# Side-chain replacements in a nanobody directed at a Fibrobacter killer family protein

The starting design was a nanobody (VHH) of 122 residues, set against a largely helical face of a plasmid maintenance system killer family protein from Fibrobacter. All structures and changes in binding described here were predicted by computation, and none was measured.

Target sequence: MANGGGVLKIEFRDKELEHCATDEAYAIRRMGKKRAICYRNRIFSLISAENFADLLHYPGRFHELVGNRKGQWACDLDQPYRLIIWGAEPDKAVIWAEVTEAEVIEIVDYHK

Starting nanobody: QVQLVESGGGVVQPGRSLRLSCAASGFTGKILLMGWYRQAPGKQRELVASIYAPVGITNYADSVKGRFTISRDNSKNTMYLQMNSLKPEDTAVYYCATIYNVPSLRFIYIHWGQGTQVTVSS

Backbone model:
């Protein structure tokens, strides 16, 4: 798809995560240098993508979740952390190439 | 007025080199990342190389590691992509992009250049 017109629009559920995306020094103080750099690079990948299907071609192992997180996606940060992104309501068939709005939800430690 | 001006594209034979430039101007916010992306006909746009501006950490697509080098001249707000050992598979329109923050608006924005064609003919 050349000249798709739009890029993925990003919103943040958590003001803390939004602040970390816009201010590196703040992010480093809040989550450490390694996680802050990973997190911010994932946010920049989201901003670069045209839609959710496009994310499969970016570093970070973006993938759709199942079960109680159906309609959400995850990508890797520094081990063991992952970033969770909301994309769509779980009760309908989703064409991810048509999903152009994302909400950054949370960072999870999957060891807990 | 935000502007990204790309140059350096062209037609070259396999094994040759090109150097792309992207001059950025008109930004009133803080540049967070600068990058090169490419799109071949019928394919999705992909990241080629980027510089995470605050600390200068670079990232490369696996397909270009060891052949391409991204660099930035902060004094000129200009980004470069040195492309060596070019292959037919590198044929694409190459776009520069800048991700930036306007603090008063608390938003992250991306601005794309117009694209420059790179054709590697065998």
């Amino acid at each position: 798809m050349a000249n798709g017109g739009g890029v993925l629009k990003i919103e943040f559920r958590d003001k803390e995560l939004e602040h970390c995306a816009t201010d590196e020094a703040y992010a480093i103080r809040r989550m450490g240098k390694k996680r802050a750099i990973c997190y911010r690079n994932r946010i920049f990948s989201l901003i670069s993508a045209e839609n959710f299907a496009d994310l499969l071609h970016y570093p970070g192992r973006f993938h759709e979740l199942v079960g109680n997180r159906k309609g959400q996606w995850a990508c890797d940060l520094d081990q063991p952390y992952r970033l969770i992104i909301w994309g769509a309501e779980p009760d309908k068939a989703v064409i991810w190439a048509e999903v152009t709005e994302a909400e950054v939800i949370e960072i999870v430690d999957y060891h807990k | 007025q935000v502007q990204l001006v790309e140059s350096g594209g062209g037609v070259v034979q396999p094994g040759r080199s090109l150097r792309l430039s992207c001059a950025a101007s008109g930004f009133t916010g803080k540049i967070l990342l600068m990058g090169w992306y490419r799109q071949a006909p019928g394919k999705q746009r992909e990241l080629v190389a980027s510089i995470y501006a605050p600390v200068g950490i670079t990232n490369y697509a696996d397909s270009v590691k060891g052949r391409f080098t991204i660099s930035r001249d902060n004094s000129k707000n200009t980004m470069y992509l040195q492309m060596n050992s070019l292959k037919p598979e590198d044929t694409a329109v190459y776009y520069c992009a800048t991700i930036y923050n306007v603090p008063s608006l608390r938003f992250i924005y991306i601005h794309w250049g117009q694209g420059t064609q790179v054709t590697v003919s065998s």

Numbering runs sequentially along each chain and follows no antibody scheme. The binder's Leu32 and Leu33 (CDR1), Tyr52 (CDR2) and Ile99 (CDR3) gathered around target Phe44. Tyr52 also hydrogen-bonded to target Glu24 and Arg40, while its loop neighbours Pro54 and Ile57 rested on target Glu24 and Ile37, respectively. In CDR3, Ile108 lay against target Ala21, Thr22 and Ile47, and Ile110 against target Ile47 and Ser48. From the framework, Tyr37 and Trp112 met target Ser48, the former with a hydrogen bond, and Arg45 formed a salt bridge with target Glu50.

## Round 1: N101Y+F107R

For the nanobody in complex with its target, N101Y+F107R was predicted to be a strongly affinity-enhancing change. In CDR3, Asn101 had only grazed target Thr22, whereas the longer tyrosine lay against it and hydrogen-bonded to target Glu18. Phe107 had made no lasting contact, and the arginine replacing it sat near the like charge of target Lys9.

The pose also shifted. Binder Lys30 gained a hydrogen bond to the backbone of target Thr22, binder Leu32 settled against that threonine, and binder Tyr52 exchanged its bonds to target Glu24 and Arg40 for one to target Asn41. Tyr101 offered the more obvious chemical benefit, but this round did not separate the replacements. Both were carried forward as the baseline, the best design so far.

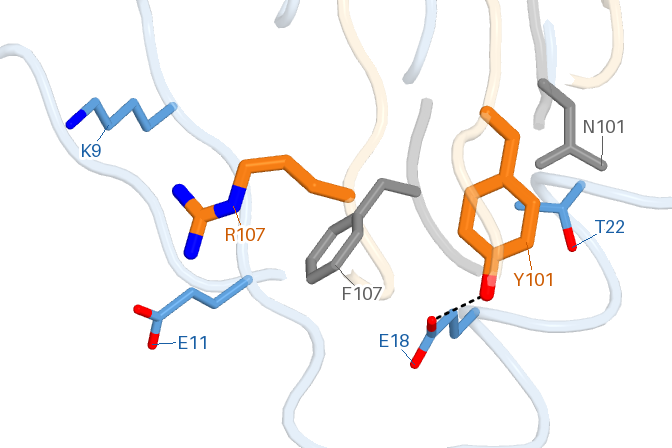
N101Y+F107R beside target Lys9, Glu11, Glu18 and Thr22, with old side chains in gray, new ones in orange and target residues in blue. Throughout, dashed lines are the polar contacts of just the one model drawn; only those that persist from model to model count as bonds in the text.

## Round 2: I99V

With I99V, binding was expected to be poorer than in the baseline. Ile99 in CDR3 rested on target Phe44 and Ile47, and valine kept both partners. The contacts alone therefore did not explain the decline, although a side chain one carbon smaller may have filled this hydrophobic patch less completely. Ile99 was retained.

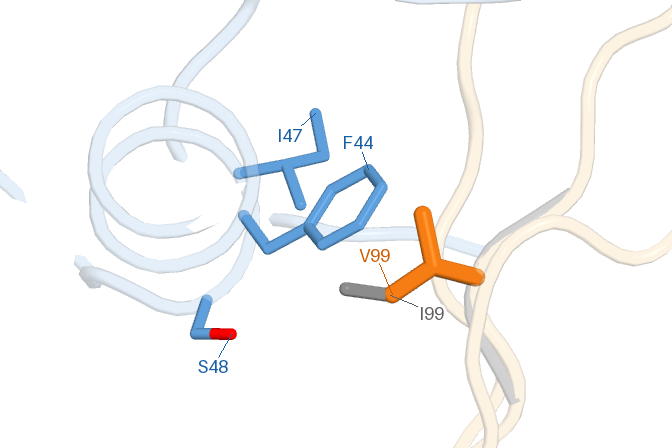
I99V with target Phe44, Ile47 and Ser48.

## Round 3: I110V

The I110V variant was predicted to bind less strongly. Ile110 in CDR3 had sat firmly against target Ile47 and Ser48, whereas valine made only glancing contact with target Gly5 and Ile47. The shorter side chain apparently could not reach the helix as well, and the baseline stood.

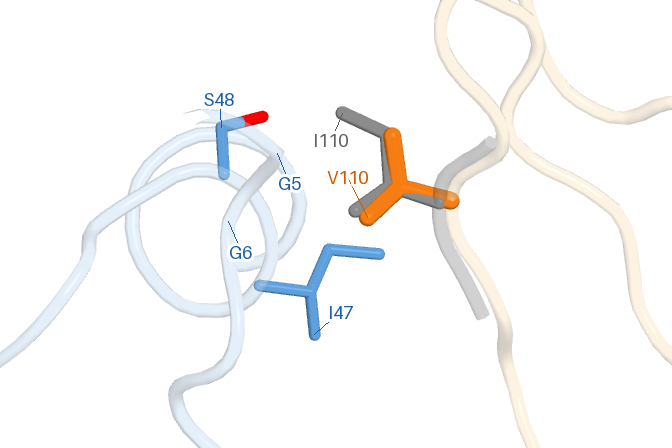
I110V with target Gly5, Gly6, Ile47 and Ser48.

## Round 4: R106Q

On introducing R106Q, computed binding went down sharply. Arg106 in CDR3 had formed a salt bridge with target Glu18, while the neutral glutamine merely brushed target Lys15 and Glu18. Binder Arg107 gained a salt bridge with target Glu11. In this variant, the new charge pair seemed a poor substitute for the old one, and Arg106 was kept.

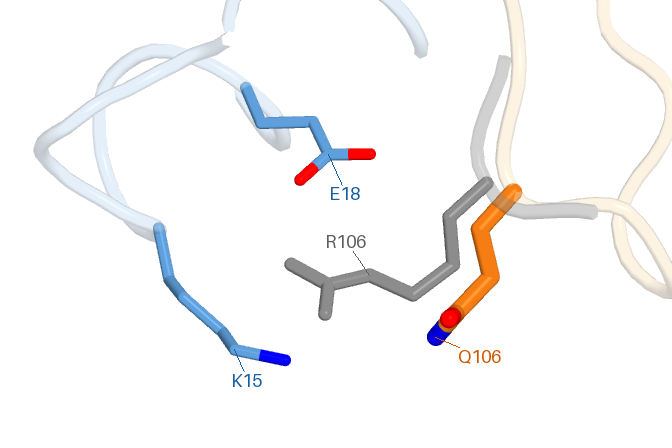
R106Q with target Lys15 and Glu18.

## Round 5: K30S+Y109M

In the modelled complex, K30S+Y109M was an affinity-reducing change. Lys30 in CDR1 had hydrogen-bonded to the backbone of target Thr22, but the much shorter serine found no stable partner. At CDR3 position 109, tyrosine and methionine alike only skimmed target Ile47. Binder Trp112 also lost contact with target Gly5. The missing hydrogen bond was a plausible cause, though not an isolated one, and neither replacement was adopted.

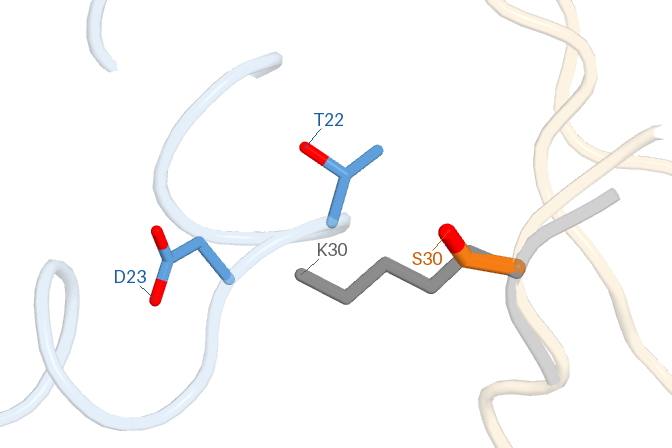
K30S with target Thr22 and Asp23.

## Round 6: I110Y

With I110Y, binding was expected to be far poorer. Binder Ile110 had fitted against target Ile47 and Ser48, but the tyrosine variant could not be placed reliably, so its contacts were unknown. Together with the valine result, this suggested a closely fitted site with little room for an aromatic ring. The baseline was unchanged.

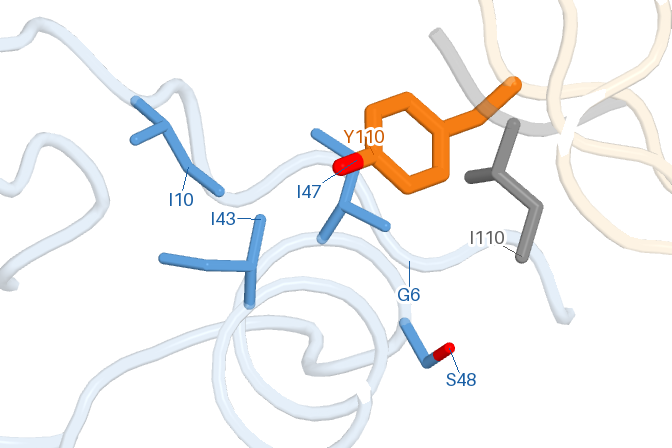
I110Y laid onto the baseline pose, with target Gly6, Ile10, Ile43, Ile47 and Ser48.

## Round 7: L32H+V55Y

The L32H+V55Y variant was predicted to bind much less strongly. In the baseline, Leu32 of CDR1 lay against target Thr22 and Phe44, and Val55 of CDR2 against target Glu24. No dependable arrangement emerged for the variant. A polar histidine may have suited the phenylalanine surface poorly, or tyrosine may have crowded CDR2. The pair was set aside.

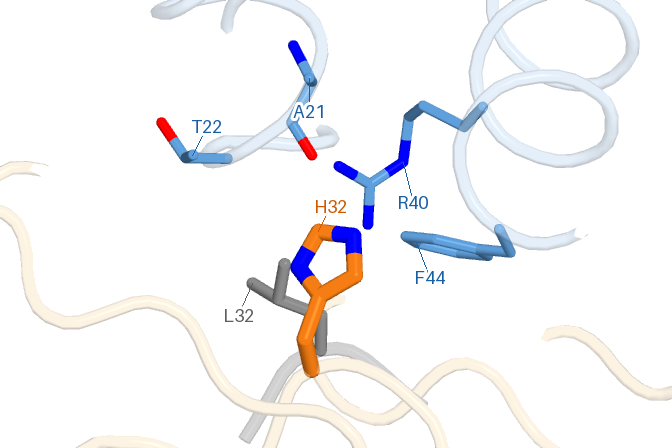
L32H laid onto the baseline pose, with target Ala21, Thr22, Arg40 and Phe44.

## Round 8: I57N+Y101L

For I57N+Y101L, computed binding fell steeply. Ile57 in CDR2 had only lightly touched target Glu24 and Ile37, whereas Tyr101 in CDR3 had bonded to target Glu18 and leaned on target Thr22. Leucine lacks the hydroxyl needed for that bond, but the variant's pose was uncertain and neither replacement could be singled out. Both were dropped.

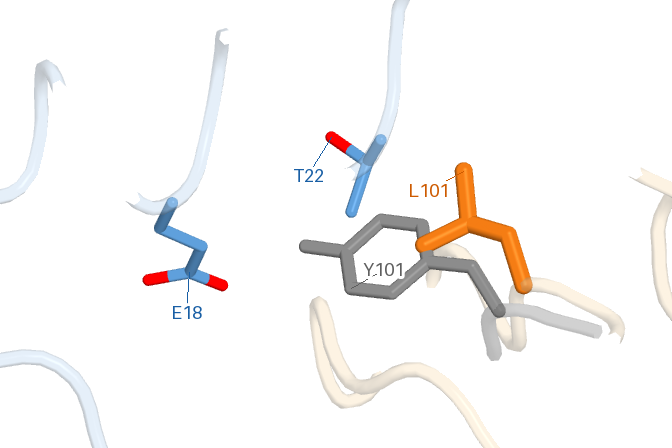
Y101L laid onto the baseline pose, with target Glu18 and Thr22.

## Round 9: Y101R

Y101R was predicted to be a strongly affinity-reducing change. It removed the ring that met target Thr22 and the hydroxyl that bonded to target Glu18, and no trustworthy pose resulted. Although arginine can in principle pair with glutamate, the site appeared to favor the geometry of tyrosine over a flexible positive charge. Tyr101 remained in the baseline.

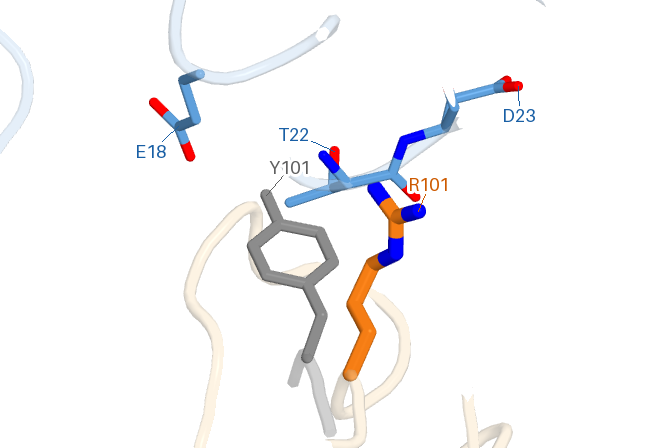
Y101R laid onto the baseline pose, with target Glu18, Thr22 and Asp23.

## Round 10: I99L+R107V

With I99L+R107V, binding was expected to be much poorer. In CDR3, Ile99 had contacted target Phe44 and Ile47, and Arg107 had stood near target Lys9. The variant could not be positioned with confidence. Any relief of charge repulsion was apparently outweighed, whether by the different branching of leucine or by another effect of losing the arginine. Neither replacement was kept.

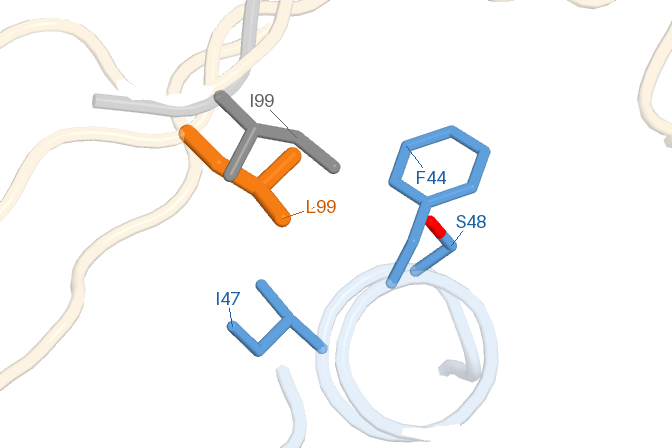
I99L with target Phe44, Ile47 and Ser48.

## Round 11: V55S

The V55S variant was predicted to bind more strongly. Val55 in CDR2 had presented a nonpolar surface to target Glu24, and serine formed a hydrogen bond with it instead. A small hydroxyl-bearing residue was probably the better partner for a carboxylate. In CDR3, Arg106 gained close contact with target Glu18, as did Arg107 with target Lys9. V55S joined the baseline.

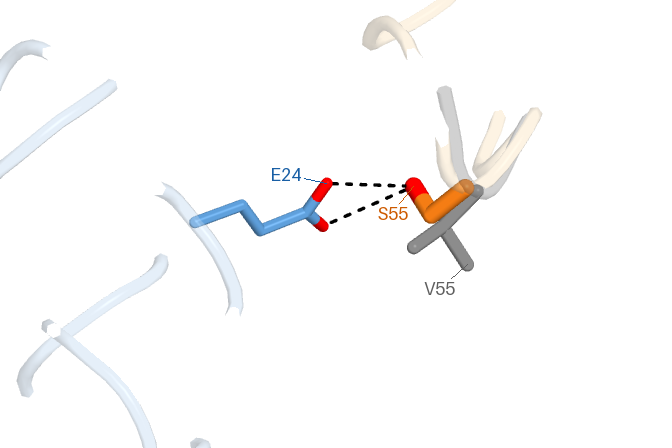
V55S with target Glu24.

## Round 12: R106S+I108L

With R106S+I108L, computed binding stayed about level. Binder Arg106 had lain against target Lys15 and Glu18, close to the like charge of the first and salt-bridged to the second; serine scarcely reached Glu18. At binder position 108, leucine preserved the contacts with target Phe12 and Thr22.

The contacts did not explain why this was tolerated when R106Q was not. Leucine may have compensated, or serine may have suited the loop better than glutamine. The salt bridge thus seemed dispensable in at least one setting, but the pair was not carried forward.

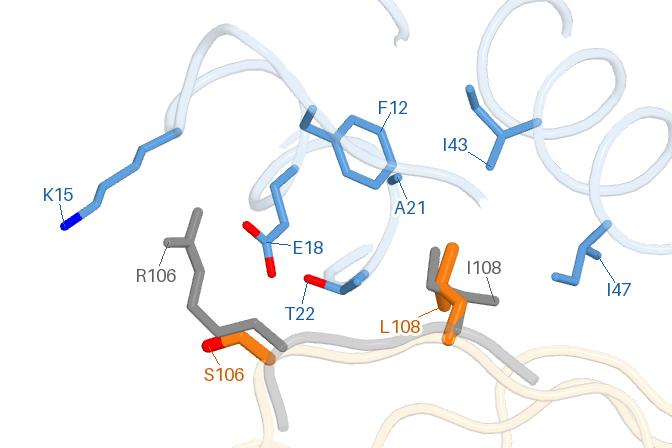
R106S+I108L with target Phe12, Lys15, Glu18, Ala21, Thr22, Ile43 and Ile47.

## Round 13: I110L

In the modelled complex, I110L was an affinity-reducing change. Leucine still met target Ile47 and Ser48 but lacked the contact that isoleucine made with target Val7. The salt bridge from binder Arg45 to target Glu50 also disappeared, as did the close fit of binder Arg106 against target Glu18. Since leucine and isoleucine are isomers, shape appeared to matter here as well as size. Ile110 was retained.

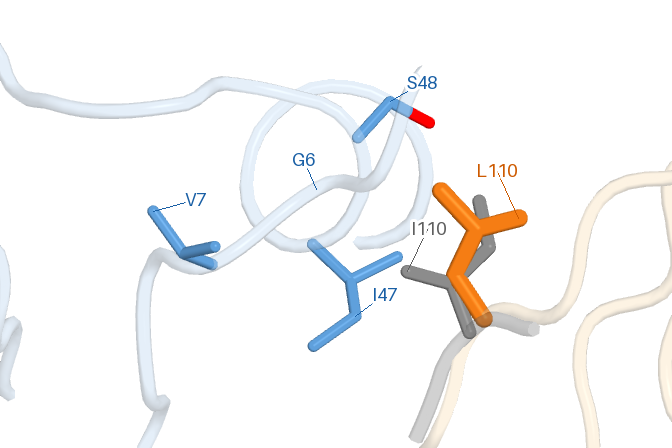
I110L with target Gly6, Val7, Ile47 and Ser48.

## Round 14: Y101I

With Y101I, binding was expected to be far poorer. Isoleucine stayed against target Thr22 but could not hydrogen-bond to target Glu18. Binder Lys30 lost its bond to target Thr22, and binder Arg106 fitted less closely against Glu18. Meanwhile, in CDR2, Tyr52 gained bonds to the backbone of target Ile37 and Asn41, and binder Ile57 closed onto Ile37. Hydrophobic contact alone seemed insufficient at position 101, and the baseline kept its tyrosine.

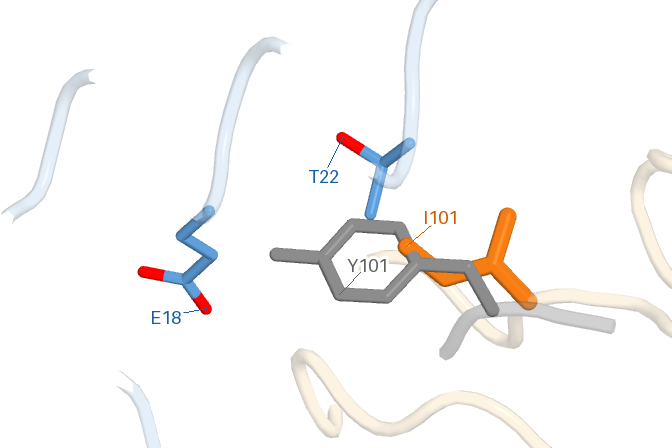
Y101I with target Glu18 and Thr22.

## Round 15: R106Y

The R106Y variant was predicted to bind less strongly. Arginine's salt bridge with target Glu18 and its contact with target Lys15 gave way to a marginal touch on Glu18. The uncharged ring removed the like-charge pairing with Lys15 but apparently offered too little in return. Arg106 stayed in the baseline.

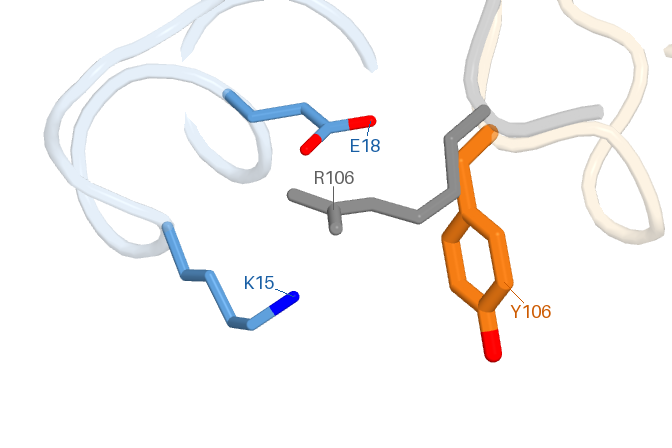
R106Y with target Lys15 and Glu18.

## Round 16: Y52S

On introducing Y52S, computed binding went up. Tyr52 in CDR2 had hydrogen-bonded to target Asn41 and rested on target Phe44, whereas serine bonded to target Glu24. The backbone of binder Ser55 gained a bond to the same glutamate, and binder Ile57 settled on target Ile37, although framework Tyr37 lost its bond to target Ser48. Removing the ring may have let CDR2 fit more closely around the carboxylate. Y52S entered the baseline.

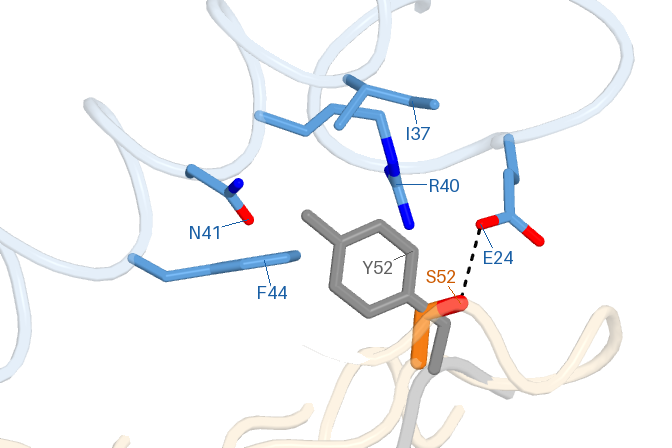
Y52S with target Glu24, Ile37, Arg40, Asn41 and Phe44.

## Round 17: R106N+I110V

R106N+I110V was predicted to be a strongly affinity-reducing change. Binder Asn106 made a hydrogen bond to target Glu18 in place of the salt bridge, and binder Val110 met target Phe44 and Ile47 instead of Ile47 and Ser48. The pose moved, bringing binder Leu32 and Leu33 onto target Arg40. Binder Leu32 left target Phe44, binder Tyr37 left target Ser48, and binder Tyr101 lost its bond to Glu18. Either replacement could have driven this rearrangement, and neither was adopted.

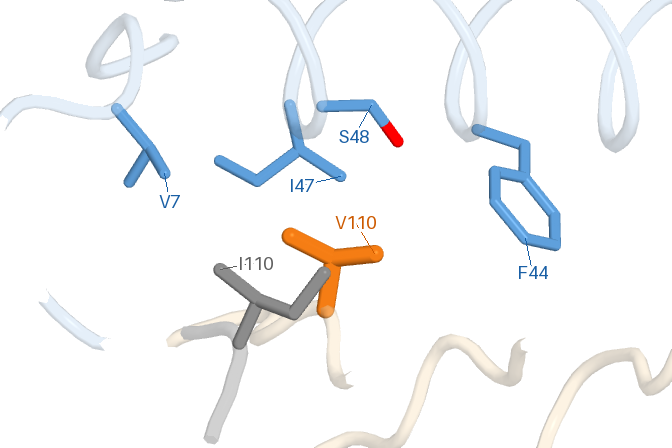
I110V with target Val7, Phe44, Ile47 and Ser48.

## Round 18: P54Y+Y101S

With P54Y+Y101S, binding was expected to be poorer. Pro54 in CDR2 had hardly reached target Glu24, while tyrosine lay across target Glu24 and Ala25. In CDR3, Ser101 kept contact with target Thr22 but made no bond to target Glu18, and the backbone bond from binder Ser55 to Glu24 was also lost. The decline agreed with the other replacements of Tyr101, although the separate effect of P54Y remained unknown. The baseline stood.

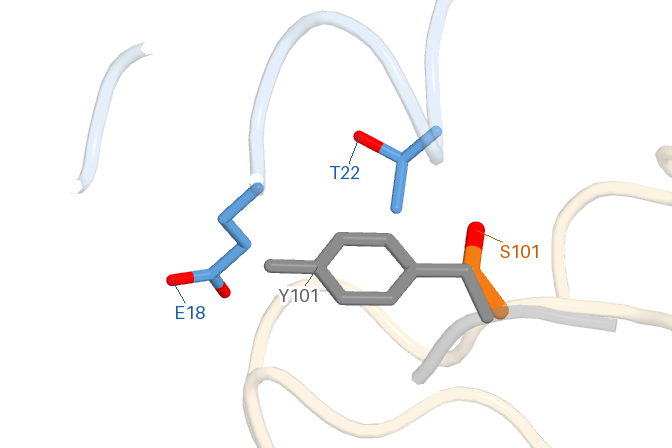
Y101S with target Glu18 and Thr22.

## The best design and the preferences of the target

The best design overall carried Y52S+V55S+N101Y+F107R. It was predicted to bind far more strongly than the starting design, and its interface was modelled with confidence.

Final nanobody: QVQLVESGGGVVQPGRSLRLSCAASGFTGKILLMGWYRQAPGKQRELVASISAPSGITNYADSVKGRFTISRDNSKNTMYLQMNSLKPEDTAVYYCATIYYVPSLRRIYIHWGQGTQVTVSS

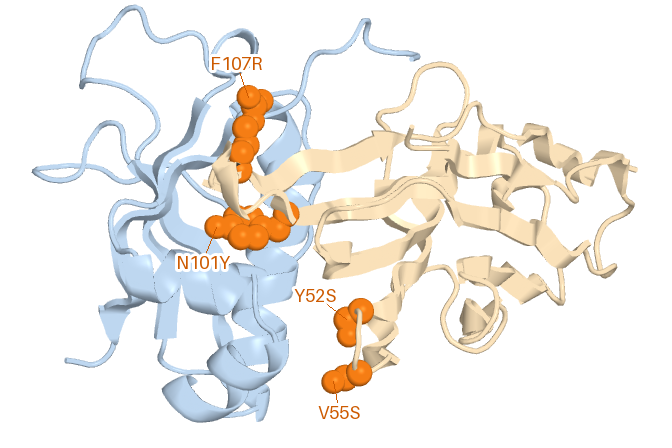
The whole final complex, with the target in pale blue, the binder in pale orange and the side chains of Y52S+V55S+N101Y+F107R as orange spheres.

The predictions favored an aliphatic centre, with binder Leu32, Leu33, Ile99, Ile108 and Ile110 covering the surface around target Phe44 and Ile47. Isoleucine was preferred to valine at position 99, and to valine, leucine and tyrosine at position 110. Leucine was tolerated at position 108 in the one pairing tested. Framework contacts, from Tyr37 and Trp112 to target Ser48, Gln44 to target His57 and Arg45 to target Glu50, extended the interface, but these positions were never varied.

Around this centre, the predictions favored polar partners for the target's glutamates. Target Glu24 was best served by small hydrogen-bonding serines at binder positions 52 and 55. Target Glu18 was best served by binder Tyr101 together with Arg106, although serine at 106 gave comparable predicted binding alongside I108L. Binder Lys30 and Arg107 belonged to the best design, but their individual contributions were unresolved. The changes to avoid, on these predictions, were replacing Tyr101, putting glutamine or tyrosine at position 106, and altering the size or branching of the isoleucines at positions 99 and 110.